# Side-chain swaps in a minibinder against a Flavobacterium DUF547 protein

The target is a DUF547 domain-containing protein from Flavobacterium, and the sequence shown may be a single domain of it.

Target sequence: MKNYPLELSEQLLQYVKTGKDTKELRRELFYVRANKLCGYLSNDELKQQFWINIYNAYLHLLKTESQINKSTFDVKRIKIGYNRISLNDIEFRILKKKGLKNYWGIANYFDSPFIKKLSLQNSDQSIISQLDKYGI

The site is largely helical. It combines the target's hydrophobic Phe92, Leu100, Tyr103, Ile106, Tyr109 and Phe110 with its charged Asp74, Arg93, Lys97 and Asp111. The 77-residue minibinder meets it mainly through helices 1 and 3.

Starting binder: NDENLSEEERMFVKTYIKAALERLKPHLDNPEVRKAYEMGEEALKKEEGYLKTFMKLVEVASYYFYGKGYLERLKEQ

Structure prediction before any mutation:
Amino acid sequence: MKNYPLELSEQLLQYVKTGKDTKELRRELFYVRANKLCGYLSNDELKQQFWINIYNAYLHLLKTESQINKSTFDVKRIKIGYNRISLNDIEFRILKKKGLKNYWGIANYFDSPFIKKLSLQNSDQSIISQLDKYGI
Amino acid sequence: NDENLSEEERMFVKTYIKAALERLKPHLDNPEVRKAYEMGEEALKKEEGYLKTFMKLVEVASYYFYGKGYLERLKEQ
């Protein structure tokens, strides 16, 4: 069975790594409706694969525009499912990297319907190391 | 207050302050929501007072959107 959004994310990452133009892939990702995206990313494993690919692809794209700094992770430059999000949104709100204090757990009450639909149900903290932010 | 936050914790809290402002923005006709929203904008502009601001945003959201008792139970955990 073809998983269209997952394949788009894989192609996007491959294109950035080989220097190919990503404009059309990014446009396709923007126009995938959130309900369809949620339907294709039907479990945490698929969500993880998709969002890690998106994170790493966009980190590479932003690196080619300018030097990486703290604002790079905070700007809402990622357009998916008619939504604009940042790298920090993916890491902290979607992949649910745990905060260091327990009261951070109530922060999810501020999550939009888009974030709630596409975030992990049971965060696997071991996958956070796959974000290129933590590698070279 | 912020002096005890690592850079990662600051990024985490900052990310959720922004999320809280997005959630509260449609409700600015309420004076207490507007006050907390402006406090959040100031904290982001000054890049300080993140923890204090986040706790205020949680308090306002709990009172007006999620029921006061829920927030008080979370504070006890």

All structures and outcomes here are computed predictions, untested by experiment. Each mutant is built on, and compared with, the best design so far, called the incumbent. Swapped residues belong to the binder, and the residues they contact belong to the target.

## Met11Ser and Phe12Thr

In helix 1, Met11 rests on target Phe92, and Phe12 on Phe92, Gly99 and Trp104. The modeled complex suggests that Met11Ser with Phe12Thr loosens binding. Both new residues still touch Phe92, but Thr12 reaches neither Gly99 nor Trp104. The short, polar pair probably buries less hydrophobic surface.

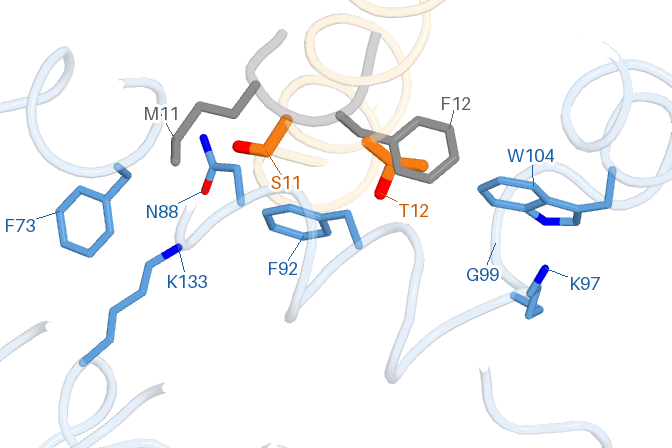
Met11Ser and Phe12Thr near target Phe92, Gly99 and Trp104, with old side chains gray, new ones orange and target residues blue. In every panel, a dashed line is a polar contact in that particular model; only those that persist from model to model count as bonds in the text.

## Arg23Asn and Phe54Tyr

Arg23 in helix 1 lies against target Phe110, while Phe54 in helix 3 contacts Tyr103, Ala107 and Phe110. When Arg23Asn and Phe54Tyr are modeled, the complex is greatly destabilized. No reliable pose emerges, so any explanation is tentative: asparagine may cover Phe110 poorly, or the added hydroxyl may crowd a nonpolar patch.

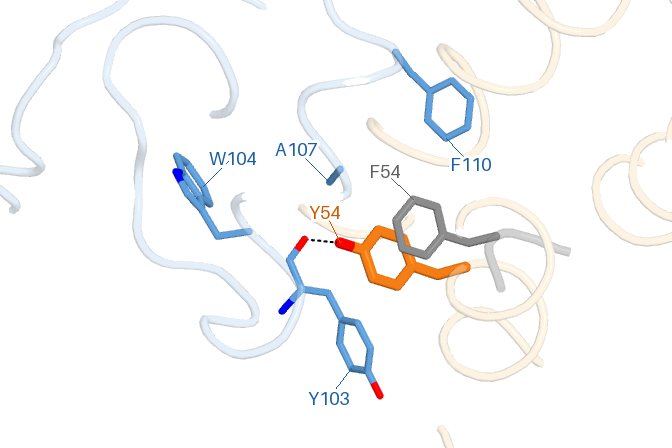
Phe54Tyr with target Tyr103, Ala107 and Phe110.

## Leu5Gln and Leu57Lys

Leu5, in a loop, has no persistent target contact, and Leu57 in helix 3 only grazes Phe110. With Leu5Gln and Leu57Lys, predicted binding drops sharply, and the binder's placement becomes uncertain. Such sparse contacts do not explain the loss; the leucines may support the binder's own fold.

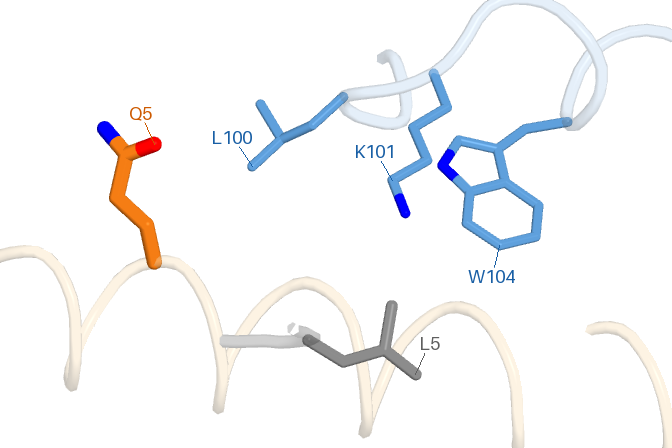
Leu5Gln, overlaid on the earlier pose, with target Leu100, Lys101 and Trp104.

## Phe12Tyr and Tyr16Asp

Phe12 sits against target Phe92, Gly99 and Trp104, and Tyr16, one turn along, against Arg93, Ala107 and Asp111. Phe12Tyr with Tyr16Asp severely undermines the predicted interaction. There is no dependable pose to inspect, but a carboxylate at position 16 could be repelled by Asp111.

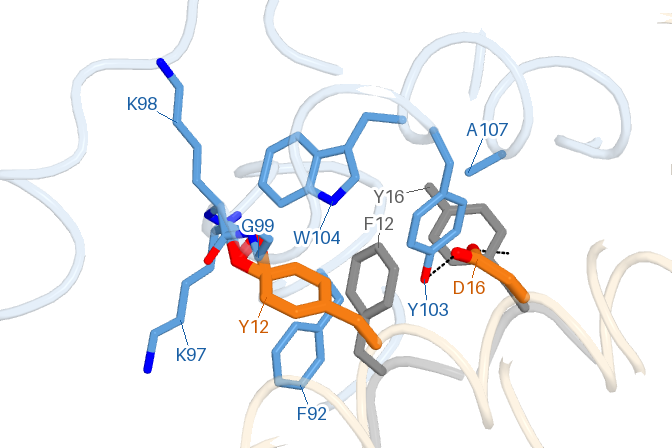
Phe12Tyr and Tyr16Asp with target Phe92, Gly99, Trp104 and Ala107.

## Tyr16Lys and Tyr66Trp

Tyr16 contacts target Arg93, Ala107 and Asp111, and Tyr66 in helix 3 leans on Tyr109. The model suggests that Tyr16Lys with Tyr66Trp loosens binding greatly, leaving no credible docked arrangement. Lysine may sit badly beside Arg93, or tryptophan may be too bulky beside Tyr109.

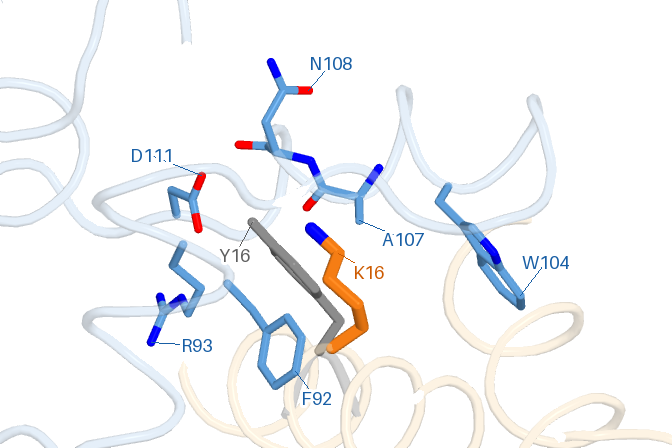
Tyr16Lys, overlaid on the earlier pose, with target Arg93, Ala107 and Asp111.

## Phe12Tyr and Leu57Ile

Phe12 contacts target Phe92, Gly99 and Trp104, while Leu57 brushes Phe110. When Phe12Tyr and Leu57Ile are modeled, the complex is essentially unaffected, and the incumbent stays. Tyr12 keeps Phe92 and Gly99 and trades Trp104 for a hydrogen bond to the Lys97 backbone; Ile57 remains peripheral. This tolerance points to Tyr16Asp as the likelier culprit in the earlier pairing with Phe12Tyr.

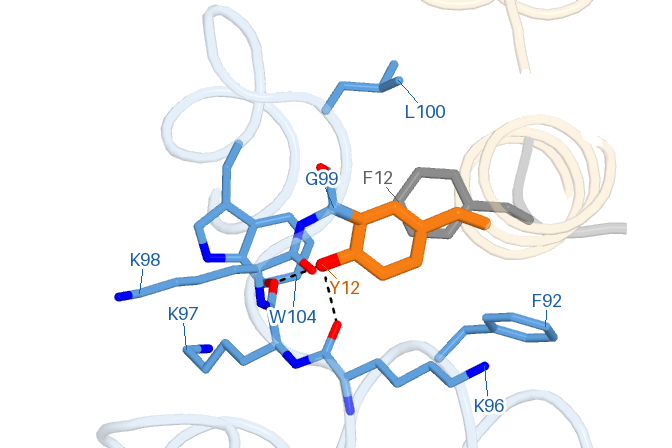
Phe12Tyr with target Phe92, Lys97, Gly99 and Trp104.

## Ala20Ile and Arg23Glu

Ala20 and Arg23 both meet target Phe110 from helix 1. With Ala20Ile and Arg23Glu, modeled binding falls steeply, and no pose can be trusted. Branched isoleucine may crowd the ring, while glutamate is likely a poorer partner than arginine for an aromatic face.

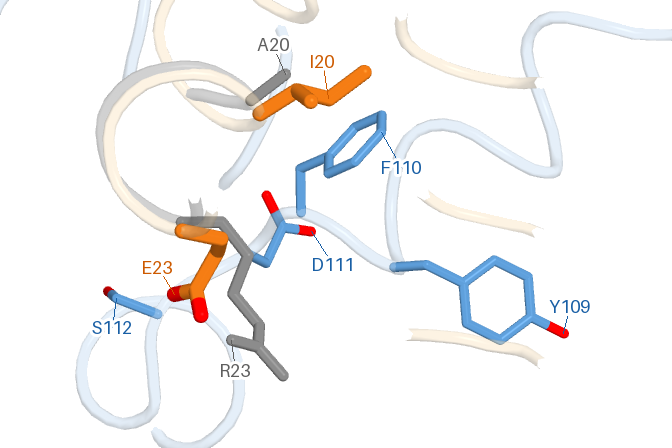
Ala20Ile and Arg23Glu, overlaid on the earlier pose, with target Tyr109, Phe110 and Asp111.

## Leu51Arg and Leu57Arg

In helix 3, Leu51 contacts target Tyr103, and Leu57 lies just within reach of Phe110. Leu51Arg with Leu57Arg badly undermines the computed interaction, and the binder finds no convincing position. As with lysine at position 57, charge in place of leucine may disturb hydrophobic packing, either within the binder or at the interface.

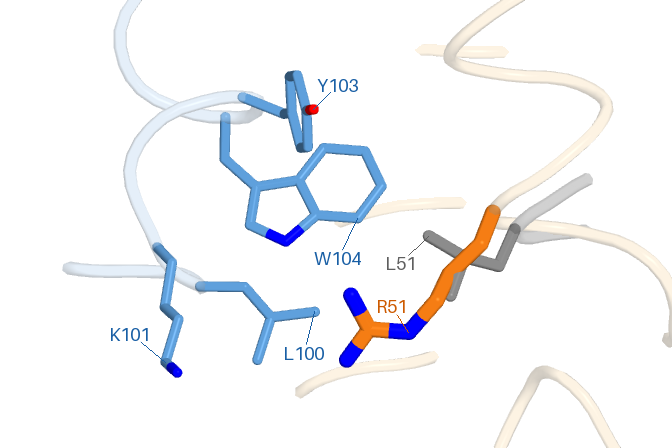
Leu51Arg with target Leu100, Tyr103 and Trp104.

## Glu9Asn and Glu47Trp

Glu9 in helix 1 lies against target Leu100, while loop residue Glu47 makes no lasting contact. The modeled complex suggests that Glu9Asn with Glu47Trp loosens binding. Asn9 touches Gly99 as well as Leu100, and Trp47 stays clear of the target. The contacts offer no explanation, though asparagine generally favors helices less than glutamate does.

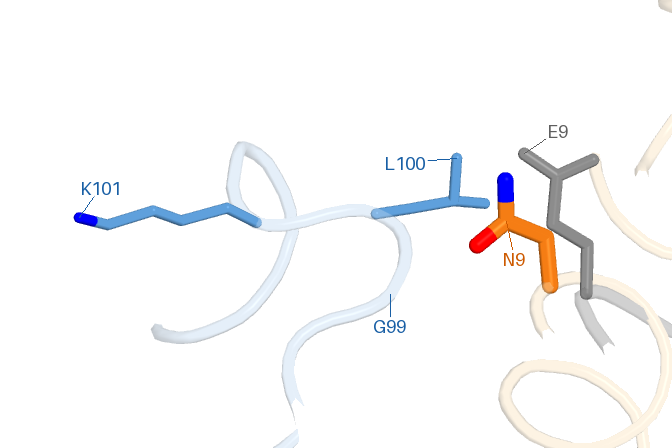
Glu9Asn with target Gly99, Leu100 and Lys101.

## Ala20Gly and Phe54Leu

Ala20 rests on target Phe110, and Phe54 spans Tyr103, Ala107 and Phe110. When Ala20Gly and Phe54Leu are modeled, the complex is greatly stabilized, and this mutant becomes the incumbent, carrying both swaps forward.

Gly20 only skims Phe110, and Leu54 settles against Ile106. Elsewhere, binder Met11 gains target Phe73, and binder Val58 and Ser62 gain target Tyr109. Less bulk around Phe110 plausibly lets the helices seat better, although neither swap can be credited alone.

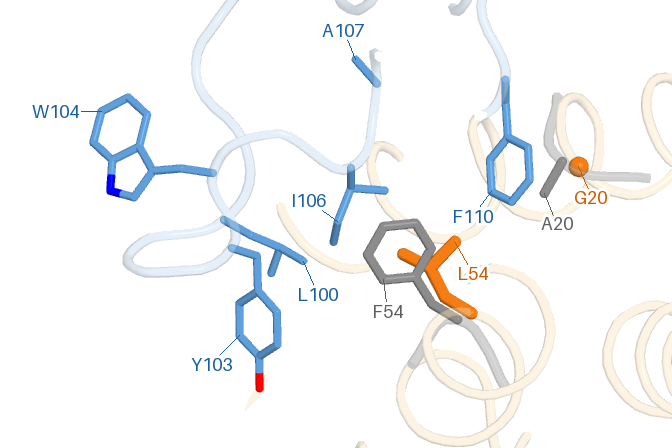
Ala20Gly and Phe54Leu with target Tyr103, Ile106, Ala107 and Phe110.

## Phe12Arg and Tyr16Ser

In the incumbent, Phe12 contacts target Phe92, Gly99 and Leu100. Tyr16 contacts Arg93, Ala107 and Phe110 and hydrogen-bonds to Asp111. With Phe12Arg and Tyr16Ser, predicted binding holds steady, and the incumbent is retained.

Arg12 lies along Phe92, Leu100 and Ala107, forms a salt bridge with Asp111, and hydrogen-bonds to Asn108 and the Phe92 backbone, though it approaches the like-charged Lys96. Ser16 hydrogen-bonds to the Ala107 backbone. Arginine appears to fill space the tyrosine vacates and inherit its polar partner.

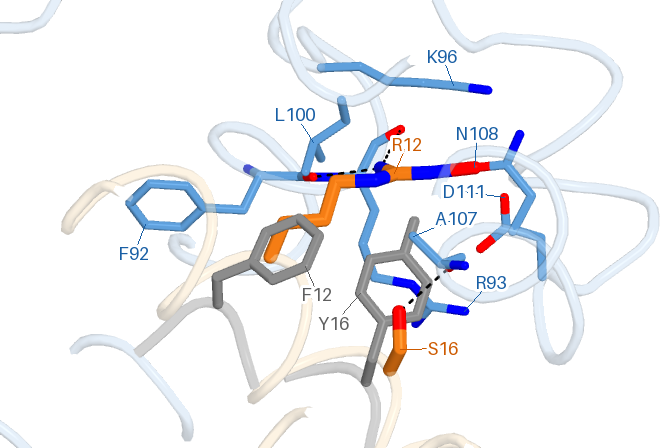
Phe12Arg and Tyr16Ser with target Phe92, Ala107, Asn108 and Asp111.

## Thr15Met and Ser62Phe

Thr15 in helix 1 sits against target Asn88 and Arg93, and Ser62 in helix 3 against Tyr109. Thr15Met with Ser62Phe strongly undermines the modeled interaction. Met15 keeps both partners and Phe62 adds Ile106, but binder Met11, Val13 and Met55 lose target Phe73, Leu100 and Tyr103, respectively. The extra bulk may shift the binder out of its seat.

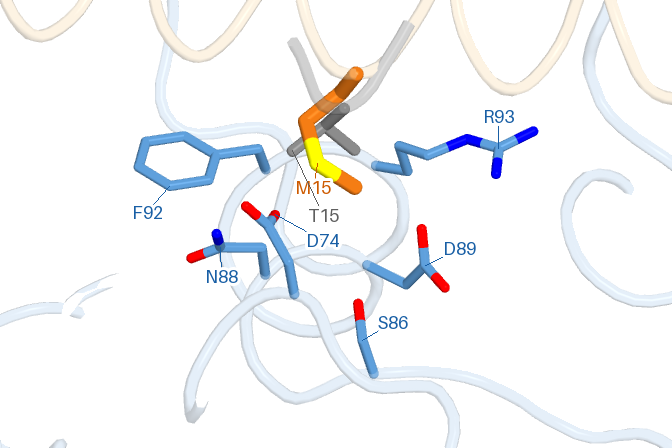
Thr15Met with target Asn88, Asp89 and Arg93.

## Glu9Asp and Arg73Leu

Glu9 contacts target Leu100, and binder Arg73 in helix 4 hydrogen-bonds to Tyr109. The model suggests that Glu9Asp with Arg73Leu loosens binding. Asp9 hydrogen-bonds to the Leu100 backbone, and Leu73 touches Tyr109 but cannot hydrogen-bond through its side chain. That lost bond, or the shorter reach at position 9, could be responsible.

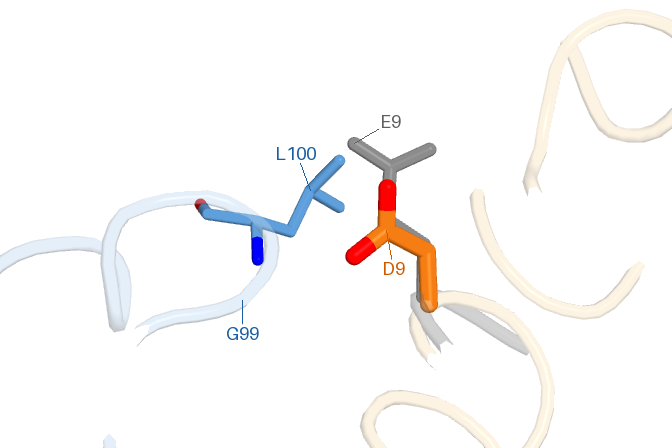
Glu9Asp with target Gly99 and Leu100.

## Thr15Val and Tyr16Leu

Thr15 contacts target Asn88 and Arg93, while Tyr16 contacts Arg93, Ala107 and Phe110 and hydrogen-bonds to Asp111. When Thr15Val and Tyr16Leu are modeled, the complex is markedly destabilized. Val15 adds Phe92, but Leu16 meets only Ile106 and Ala107. Removing both hydroxyls probably leaves this polar region poorly matched, with nothing replacing the bond to Asp111.

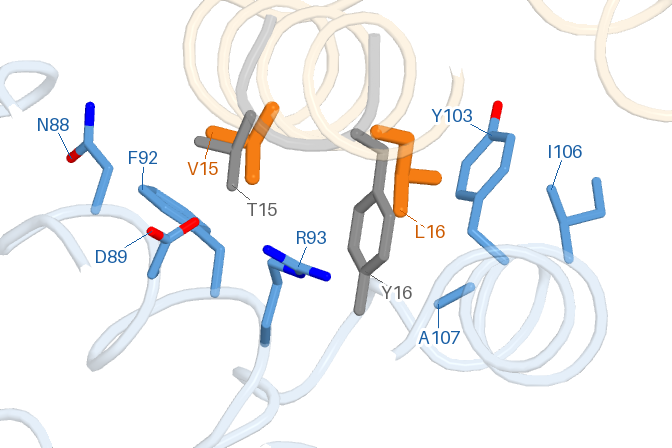
Thr15Val and Tyr16Leu with target Asn88, Arg93, Ile106 and Ala107.

## Glu8Asp and Lys18Tyr

In helix 1, Glu8 touches target Phe92 and forms a salt bridge with Lys97, close to the like-charged Glu91. Lys18 forms a salt bridge with Asp74 and hydrogen-bonds to its backbone. With Glu8Asp and Lys18Tyr, predicted binding rises, and both swaps pass into the new incumbent.

Asp8 leaves Phe92 but keeps the salt bridge and remains near Glu91. Tyr18 lies against Asp74, as binder Lys14 now does too. Closer packing there may outweigh an exposed salt bridge, but the swaps' contributions cannot be separated.

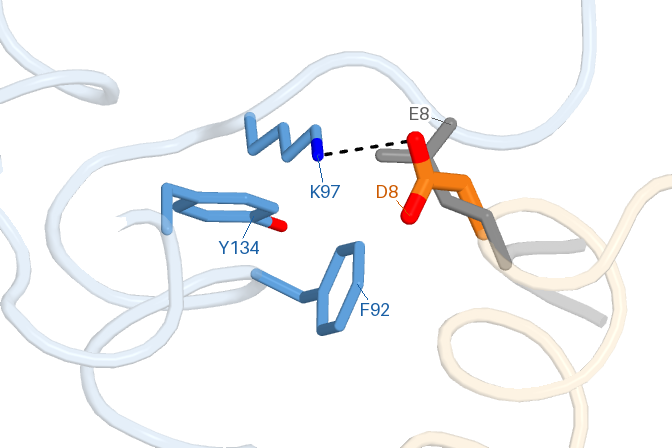
Glu8Asp with target Phe92, Lys97 and Tyr134.

## Glu9Asp and Arg23Tyr

Glu9 now contacts target Gly99 and Leu100, and Arg23 lies on Phe110. Glu9Asp with Arg23Tyr undermines the predicted interaction. Asp9 retains only Leu100. Tyr23 keeps Phe110, but binder Tyr16 loses both that residue and Ile106. The rigid ring may displace neighboring packing, though the shortened position 9 is again a suspect.

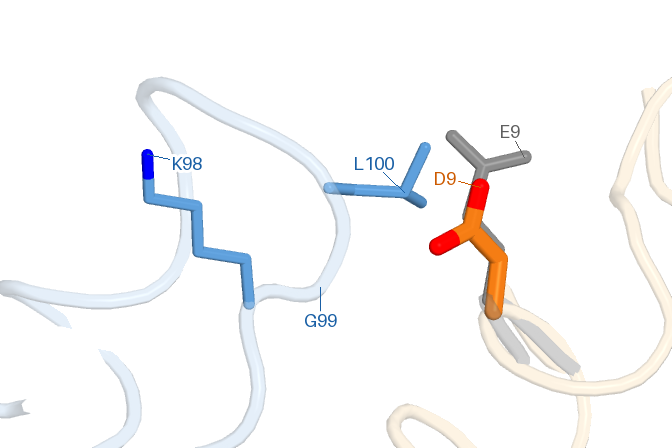
Glu9Asp with target Lys98, Gly99 and Leu100.

## Met11Leu and Thr15Asp

Met11 spans target Phe73 and Phe92, and Thr15 contacts Asn88 and Arg93. The modeled complex suggests that Met11Leu with Thr15Asp loosens binding greatly. Leu11 no longer reaches Phe73. Asp15 gains a salt bridge with Arg93 but presses against Asp89, so repulsion and lost packing may together outweigh the new charge pair.

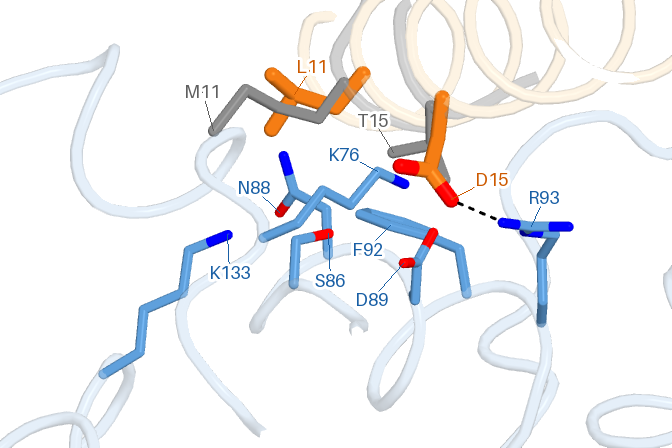
Met11Leu and Thr15Asp with target Asp89, Phe92 and Arg93.

## Val13Ala and Tyr50Phe

Val13 in helix 1 touches target Leu100, while Tyr50 in helix 3 has no regular target partner. When Val13Ala and Tyr50Phe are modeled, the complex is about as stable as before, and the incumbent stands. Ala13 nearly loses Leu100, and Phe50 stays out of contact. Binder Leu51 picks up Leu100, perhaps compensating.

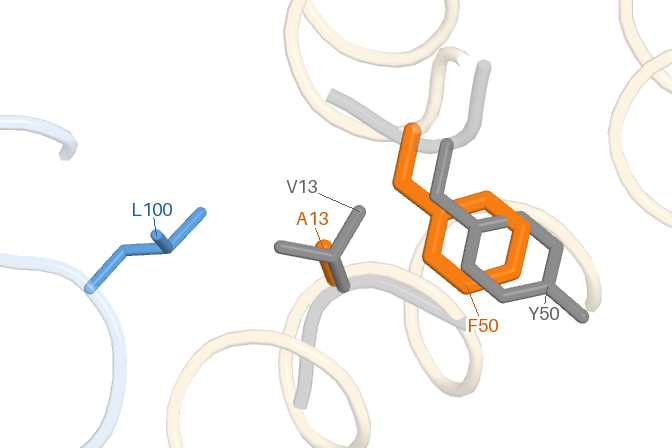
Val13Ala and Tyr50Phe with target Leu100.

## Gly20Leu and Arg73Trp

Gly20 skims target Phe110, and binder Arg73 both rests on and hydrogen-bonds to Tyr109. With Gly20Leu and Arg73Trp, modeled binding drops. Leu20 meets Phe110 while binder Tyr16 loses it, and Trp73 touches Tyr109 without a hydrogen bond. Crowding at position 20 and the missing bond are both plausible causes.

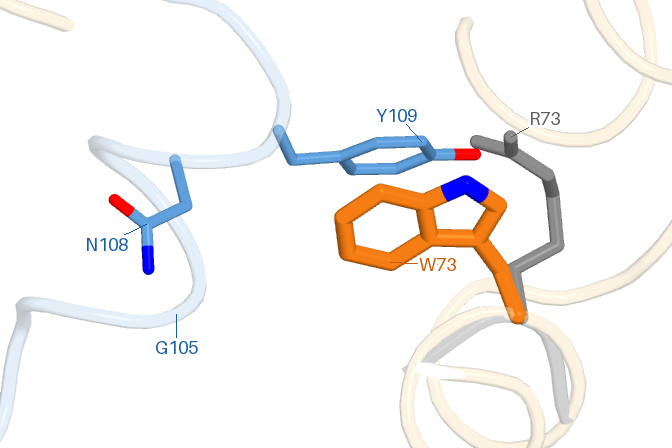
Arg73Trp, with the old binder overlaid on the new pose, beside target Gly105, Asn108 and Tyr109.

## Final design

The best design carries Glu8Asp, Lys18Tyr, Ala20Gly and Phe54Leu. It is predicted to bind far better than the starting design, and its interface is modeled with confidence.

Final binder: NDENLSEDERMFVKTYIYAGLERLKPHLDNPEVRKAYEMGEEALKKEEGYLKTLMKLVEVASYYFYGKGYLERLKEQ

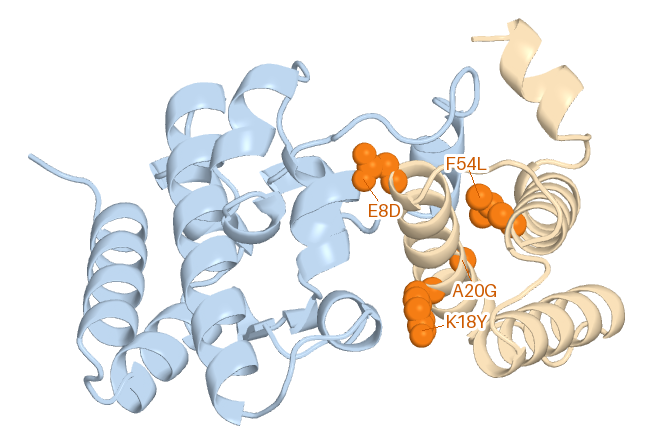
The whole final complex, with the target pale blue, the binder pale orange and side chains that differ from the start as orange spheres.

## What this target wants from a binder

Because every mutant pairs swaps, preferences at single positions are inferences. Around target Ile106 and Phe110, the predictions favor compact hydrophobic packing: glycine at binder position 20 with leucine at 54, flanked by Arg23 and an aliphatic residue at 57. At target Tyr109, they favor retaining the small Ser62, the aromatic Tyr66 and the hydrogen-bonding Arg73.

Along helix 1, they favor Met11 reaching target Phe73 and Phe92, a large side chain at 12, and small, neutral, polar Thr15. Target Asp111 appears to want a polar partner, either binder Tyr16 or Arg12 paired with Ser16. At the edges, the favored arrangement places binder Asp8 by target Lys97, Glu9 along Gly99 and Leu100, and Lys14 and Tyr18 at Asp74.

The predictions disfavor designs that add bulk at binder positions 15, 20 or 62, introduce an acid at 15 or 16, put charge at 51 or 57, shorten Glu9, or replace Arg23 or Arg73.